The target is a carboxypeptidase regulatory-like domain-containing protein from Amycolatopsis, possibly a single domain of it. Its binding site spans several beta strands and nearby loops, and the binder is a 124-residue nanobody (VHH).

Target sequence: MLFALEPTTPDAEILRMAGHREPAAAARGDEYTRSITFEGKNRTVVLTLTPSGEDTVRVDGWLAPPGALTVELRTGRGPLSTTSDERGRFAFDQVERGPVQLVVRDNGTTLTPSIVV

Starting nanobody: QVQLQQSGGGLVQAGGSLRLSCAASGRTSSIYFMGWFRQAPGKEREFVGGIFWDPRIATYADSVRGRFTISRDDAKATVYLQMNSLKPEDTAVYYCATGSGFLPGFEAEEYDIWGQGTQVTVSS

Backbone model:
């Protein structure tokens, strides 16, 4: 099991992957920026994954509704944490390739499925 | 490539309303987010709001939240900026813009395709 979903929390919202996009201008060979959208009843998250090194990516994100919230990224090397800005943007630099899961904390907990970066 | 053609604008008294349009043409499937900016005399362009192409979600600058609404006509690749409760400080040239990024850009430098601009003047 990859870095598994958080143990069942009765009030957690689990988002669904709703879309995946690759910009045509960025694609060359296997290295390109791509976008993944996660949607749920109360929250949408858009992530952008950009190669940043041989074994790393940059993860940029946007929260809807916007707001300054604690955002965690669970990775193979442990959790990373940041705070989104008041417009809902956040970023994680130099994320090791592999499975990750995003967690948004706002009185309750919102989870994405695991994705591979 | 994408071209943006703006319309609407003009002179209106404070408290009034205007609707601006931004029609996209060309490779519109490459549009991810359409932003609206404005530039008052002697100032830099500032973010007003914008809308994702998919999912269709809008976001707004604090100065216009609750007064301005952004919507999109799927069939026409056209974005609208409905401006209500206009104030003299809303006087500016308004621009629509798009770029190569997937996420909302809040700075003009993040955008590389711009409409021609539309003057909005709000008199007291």
């Amino acid at each position: 099991m990859l870095f598994a979903l958080e143990p069942t929390t009765p009030d957690a919202e689990i988002l669904r992957m709703a879309g995946h996009r690759e910009p045509a201008a960025a694609a060359r060979g296997d290295e390109y920026t791509r976008s993944i959208t996660f949607e749920g009843k109360n929250r949408t998250v858009v992530l952008t994954l950009t190669p940043s090194g041989e074994d790393t990516v940059r993860v940029d994100g946007w929260l809807a509704p916007p707001g300054a919230l604690t955002v965690e990224l669970r990775t193979g090397r442990g959790p990373l944490s940041t705070t989104s800005d008041e417009r809902g943007r956040f970023a994680f630099d130099q994320v090791e390739r592999g499975p990750v899961q995003l967690v948004v904390r706002d009185n309750g907990t919102t989870l994405t499925p695991s994705i591979v970066v | 490539q994408v071209q943006l053609q703006q319309s609407g604008g003009g002179l209106v008294q404070a408290g009034g309303s205007l609707r601006l349009s931004c029609a996209a043409s060309g490779r519109t499937s490459s549009i991810y987010f359409m932003g609206w900016f404005r530039q008052a005399p002697g100032k830099e362009r500032e973010f007003v709001g914008g809308i994702f192409w998919d999912p269709r979600i809008a976001t707004y600058a604090d100065s216009v939240r609750g007064r301005f609404t952004i919507s999109r006509d799927d069939a026409k690749a056209t974005v609208y900026l409905q401006m209500n409760s206009l104030k003299p400080e809303d006087t500016a040239v308004y621009y629509c813009a798009t770029g190569s990024g997937f996420l909302p850009g809040f700075e003009a430098e993040e955008y590389d395709i711009w409409g021609q601009g539309t003057q909005v003047t709000v008199s007291s």

Numbering is sequential along each chain, with no antibody scheme. At the start, the binder's CDR2 gathers around target W62, while CDR1 meets target R21 and CDR3 stretches across the strands to target R87 and R89. All structures and binding changes here are computed predictions, unconfirmed by measurement. Each design is built from, and compared with, the current best, called the working design.

## Design 1: G99S

What's G99S likely to do to binding?

Result: Likely nothing. Neither glycine nor serine at this CDR3 position keeps a steady contact with the target, which may be why the added hydroxyl matters little. The starting nanobody remains the working design.

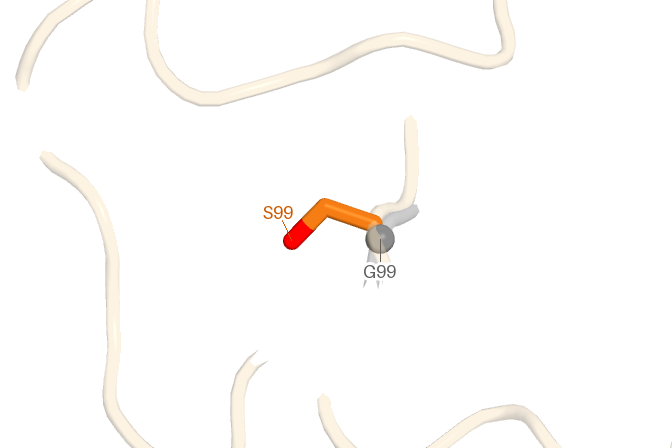
G99S, with no target residue near enough to draw; close-ups show the old side chain in gray, the new in orange and target residues in blue. Throughout, dashed lines are the polar contacts of just the one model drawn; the text follows the consensus of the predictions, so the two can differ.

## Design 2: L103A

Does the L103A variant bind the target more tightly than the working design does?

Result: No, it is predicted to bind less tightly. L103 in CDR3 rests against target V46, T48, D60, G61 and R89, whereas the alanine variant cannot be placed reliably. A lone methyl group probably leaves too much of this patch uncovered. Leucine stays.

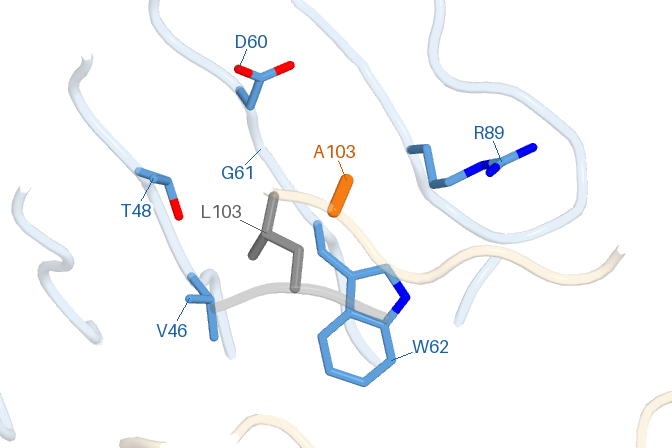
L103A with target V46, T48, D60, G61, W62 and R89.

## Design 3: F102Q

Can the F102Q variant out-bind the working design?

Result: Yes, the prediction is that it can. F102 in CDR3 lies against target R21, E22, P23, T33, R34, S35 and T48. Glutamine contacts only T33 and S35, but hydrogen-bonds to both backbones and to the S35 side chain. This polar stretch seems to suit an amide better than an aromatic ring. F102Q is carried forward.

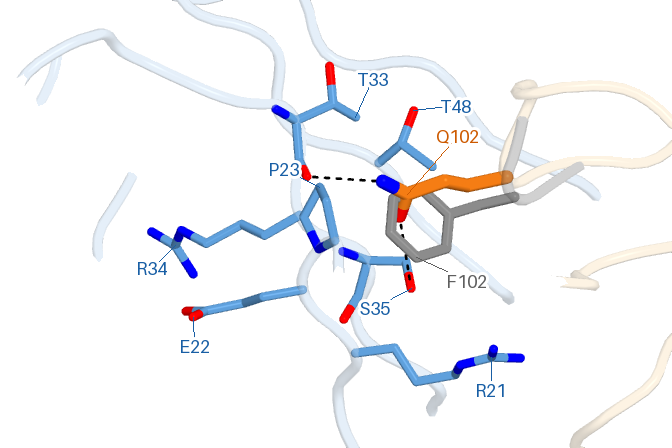
F102Q with target R21, E22, P23, T33, R34, S35 and T48.

## Design 4: W53V

Is W53V an upgrade over the working design for binding?

Result: No, it's a predicted sideways move. Tryptophan and valine at this CDR2 position both merely graze target R21, so the large indole appears to add little. W53 stays.

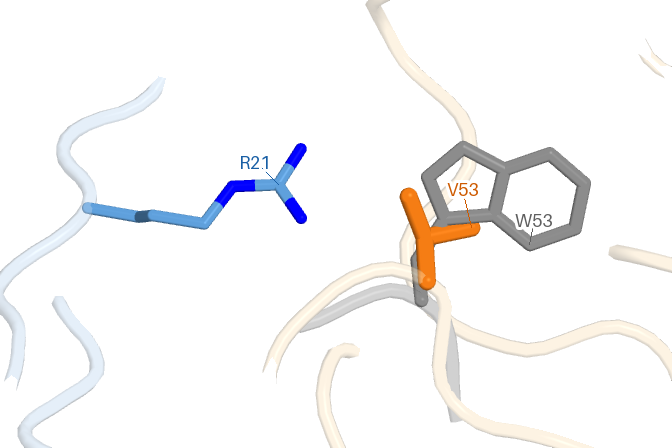
W53V beside target R21.

## Design 5: E110L

Does E110L make the binder stick better to the target?

Result: No, it makes predicted binding far worse. E110 in CDR3 only brushes target R89, yet with leucine the binder has no dependable placement. So light a contact does not explain the loss, though the negative charge may complement the arginine or help shape the loop. Glutamate is retained.

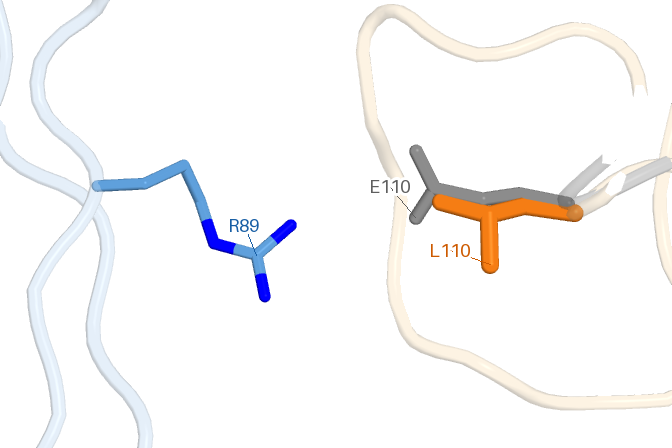
E110L near target R89, with the variant laid onto the earlier design's pose.

## Design 6: S29Y

What's S29Y likely to do to binding?

Result: Likely diminish it. S29 in CDR1 makes a backbone hydrogen bond to target R21. Tyrosine keeps that bond and adds contact with target A24, so the contacts leave the decline unexplained. Serine stays.

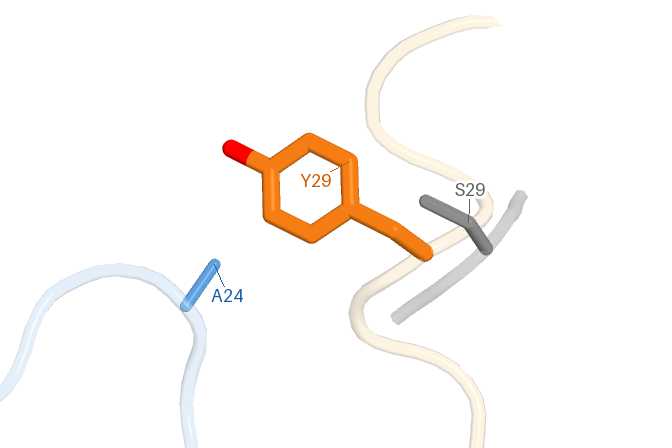
S29Y beside target A24.

## Design 7: L103M

Does the L103M variant bind more tightly than the working design does?

Result: No, far less tightly, as modelled. Methionine keeps leucine's contacts with target V46, T48 and G61, but trades D60 and R89 for W62. Binder Q102 gains contact with target T48 while losing its hydrogen bonds to T33 and S35, and binder E110 gains a salt bridge to target R89. The longer, more flexible side chain may shift how CDR3 sits, costing more than it gains. Leucine is kept.

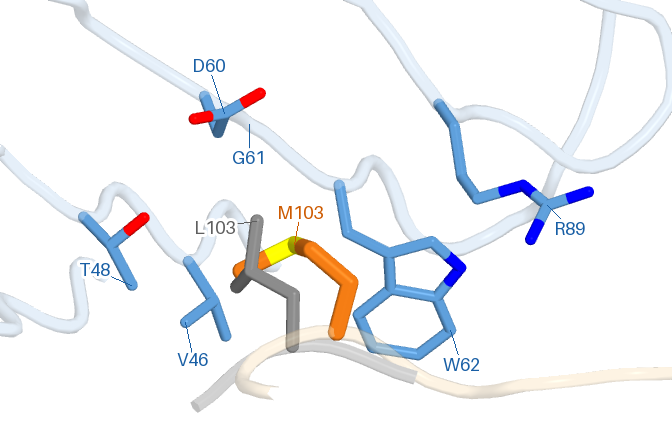
L103M among target V46, T48, D60, G61, W62 and R89.

## Design 8: G105A

Can the G105A variant out-bind the working design?

Result: Yes, it is expected to. G105 in CDR3 has no lasting target contact, and alanine only just reaches target R89. Because alanine restricts the backbone more than glycine does, it may steady the loop between the binder's contact residues P104 and F106. G105A joins F102Q in the working design.

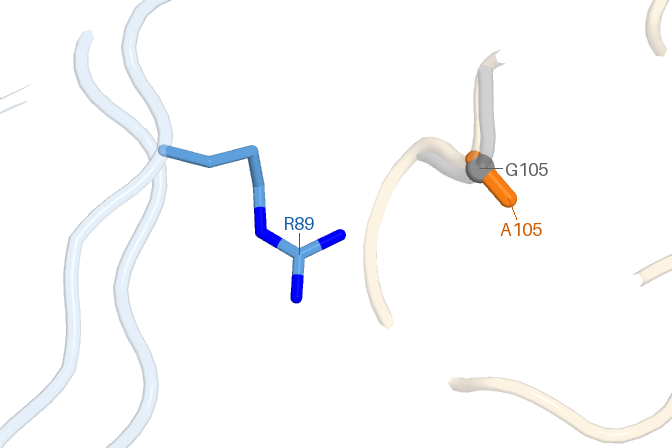
G105A beside target R89.

## Design 9: Y32V

Is Y32V an upgrade over the working design for binding?

Result: No, it's a large predicted downgrade. Y32 in CDR1 lies against target R21, which valine hardly reaches. Also lost are binder I31's backbone hydrogen bond to target R21, binder I57's contact with target A64 and binder Q102's hydrogen bond to the target T33 backbone. A flat ring probably supports the arginine better than a short, branched side chain can. Tyrosine stays.

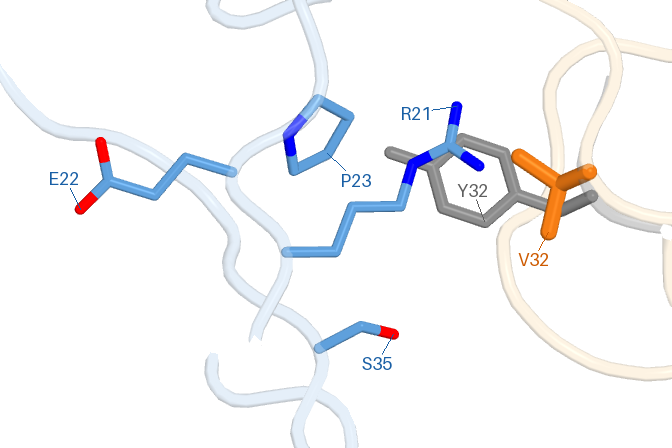
Y32V with target R21, E22, P23 and S35.

## Design 10: L103I

Does L103I make the binder stick better to the target?

Result: No, computed binding is much worse. Leucine fits against target V46, T48, D60, G61 and R89, but no trustworthy bound arrangement emerges with isoleucine. The two are alike in size and hydrophobicity, which suggests that branching next to the backbone is the wrong shape here. The substitution is dropped.

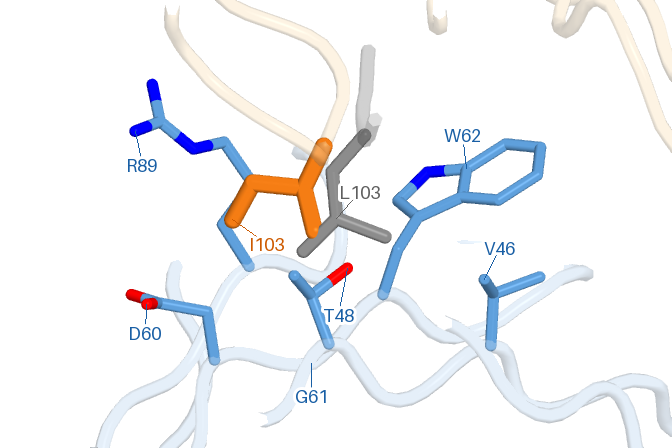
L103I with target V46, T48, D60, G61, W62 and R89.

## Design 11: Y32N

What's Y32N likely to do to binding?

Result: Likely diminish it greatly. Tyrosine's packing against target R21 dwindles to a faint touch. Binder S29 also loses its backbone hydrogen bond to that arginine, and binder Q102 its bond to the target S35 side chain. With both a small polar and a small nonpolar replacement faring badly, the missing ring is a plausible cause. Y32 remains.

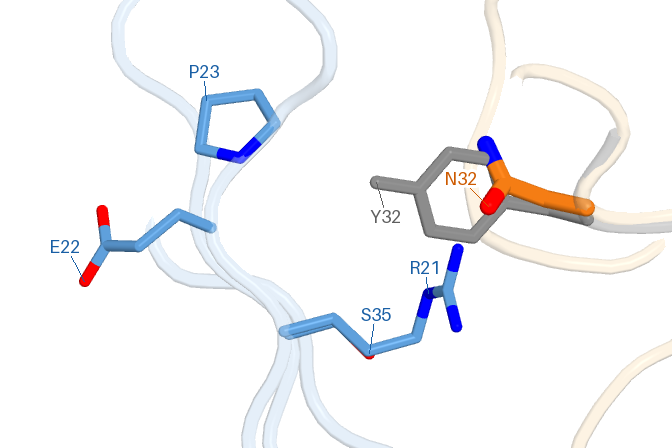
Y32N with target R21, E22, P23 and S35.

## Design 12: P104Y

Does the P104Y variant bind more tightly than the working design does?

Result: No, it is predicted to bind far less tightly. P104 in CDR3 sits against target W62, and its backbone hydrogen-bonds to target R89. The tyrosine variant's position on the target is uncertain. Proline probably offers both a compact surface for the indole and a backbone held in place for that bond. It stays.

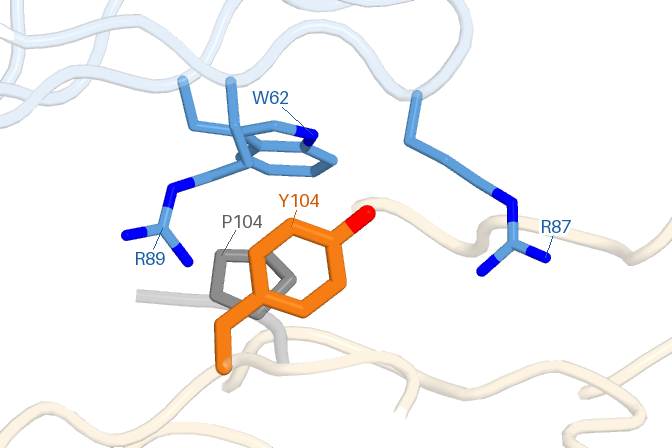
P104Y with target W62, R87 and R89, the variant overlaid on the earlier design's pose.

## Design 13: F106Y

Can the F106Y variant out-bind the working design?

Result: No, it falls far short in the prediction. F106 in CDR3 leans on target R87 and R89. Tyrosine keeps the R87 contact and hydrogen-bonds to target W62 and the R87 backbone, but loses R89. In CDR2, P55 gains target V46 while I57 loses target A64. Accommodating the hydroxyl may pull the ring away from packing that is worth more than the new bonds. Phenylalanine is kept.

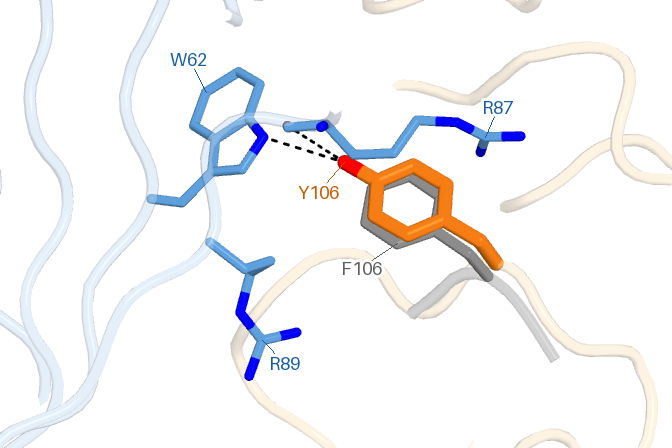
F106Y with target W62, R87 and R89.

## Design 14: D54E

Is D54E an upgrade over the working design for binding?

Result: Yes, it's a predicted upgrade. Glutamate keeps the negative charge at this CDR2 position and extends it by one methylene. Both residues only skim target T37, so the contacts do not account for the gain. D54E is carried forward with F102Q and G105A.

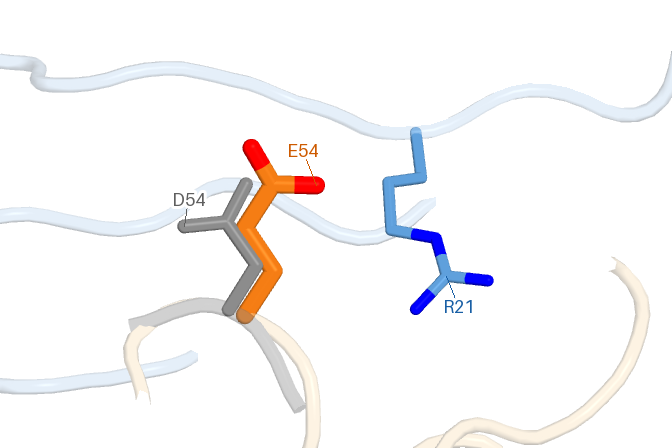
D54E with target R21.

## Design 15: F52L+W53V

Does F52L+W53V make the binder stick better to the target?

Result: Yes, it improves predicted binding. In CDR2, F52 contacts target V46 and W62; leucine keeps only W62, while binder P55 picks up V46. Valine gives up W53's faint touch on target R21. Binder S29 and I31 lose their backbone hydrogen bonds to that arginine, and binder Q102 loses its packing against target T33.

The smaller side chains may let CDR2 settle more comfortably, though the contacts give no clear reason for a gain. W53V alone is neutral on an earlier background and F52L is not tested alone, so the credit belongs to the pair. Both enter the working design.

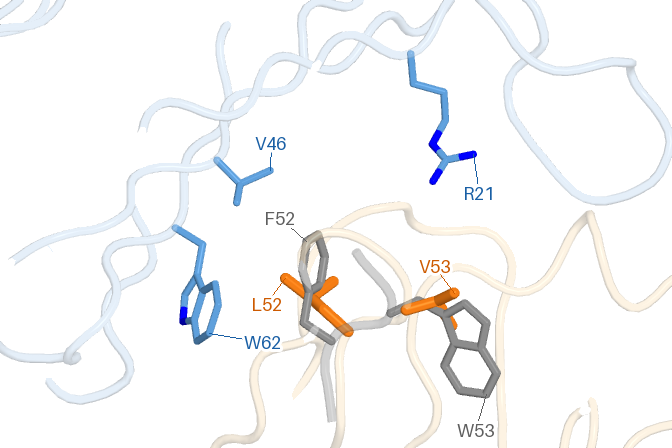
F52L+W53V with target R21, V46 and W62.

## Design 16: L103E

What's L103E likely to do to binding?

Result: Likely diminish it sharply. Leucine still covers target V46, T48, D60, G61 and R89, while the glutamate variant finds no convincing way to sit on the target. Burying a carboxylate beside V46 and the acidic D60 is probably costly, even with R89 nearby. Leucine stays.

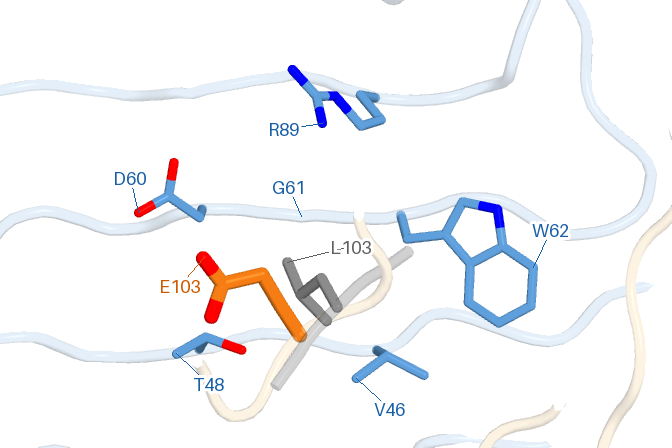
L103E among target V46, T48, D60, G61, W62 and R89.

## Design 17: Y32H+S100H

Does the Y32H+S100H variant bind more tightly than the working design does?

Result: No, about as tightly, by prediction. H32 preserves tyrosine's packing against target R21. In CDR3, S100 lightly touches target R28 and G29, and H100 holds no steady contact. The tie fits the idea that position 32 needs a flat ring, although the two substitutions could offset each other. Neither is adopted.

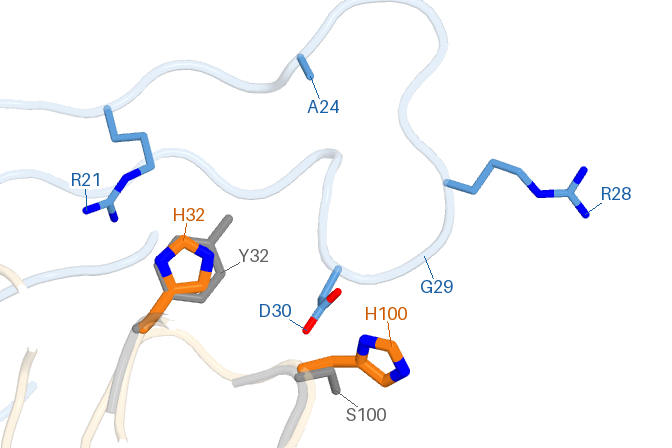
Y32H+S100H with target R21, A24, R28, G29 and D30.

## The final design

The best design overall is F52L+W53V+D54E+F102Q+G105A. It is predicted to bind far better than the starting nanobody, and its interface is modelled with confidence.

Final sequence: QVQLQQSGGGLVQAGGSLRLSCAASGRTSSIYFMGWFRQAPGKEREFVGGILVEPRIATYADSVRGRFTISRDDAKATVYLQMNSLKPEDTAVYYCATGSGQLPAFEAEEYDIWGQGTQVTVSS

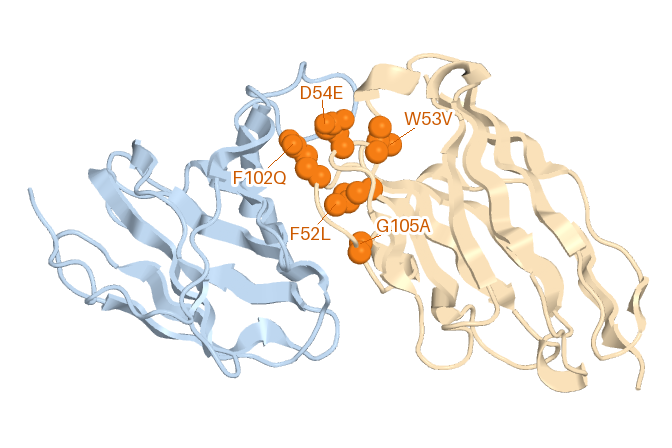
The final complex, with the target in pale blue, the binder in pale orange and side chains that differ from the start as orange spheres.

## What does this target want from a binder?

The predictions favor a precisely shaped, nonpolar core in CDR3. Position 103 wants leucine against target V46, T48, D60, G61 and R89; alanine, methionine, isoleucine and glutamate all fare worse. Proline at 104 suits target W62 and R89, and phenylalanine at 106 suits target R87 and R89, with tyrosine strongly disfavored at both. In CDR1, position 32 appears to need an aromatic ring against target R21.

In CDR2, L52, I57 and T59 surround target W62, and P55 covers target T37 and V46. The smaller pair L52 and V53 is favored, as are glutamate at 54 and, in CDR3, alanine at 105. Glutamine is preferred to phenylalanine at 102, although its hydrogen bonds are not among the final model's contacts. That model also holds target R28 through backbone hydrogen bonds from binder S30 and G99 and a salt bridge from binder D112, whose separate contributions are untested.

The predictions argue against reshaping the CDR3 core, removing the ring at binder position 32, putting tyrosine at 29 or replacing the acidic E110 with leucine. They also warn against judging by contacts alone: extra hydrogen bonds can accompany a loss, and residues at the fringe of the interface can move predicted binding either way.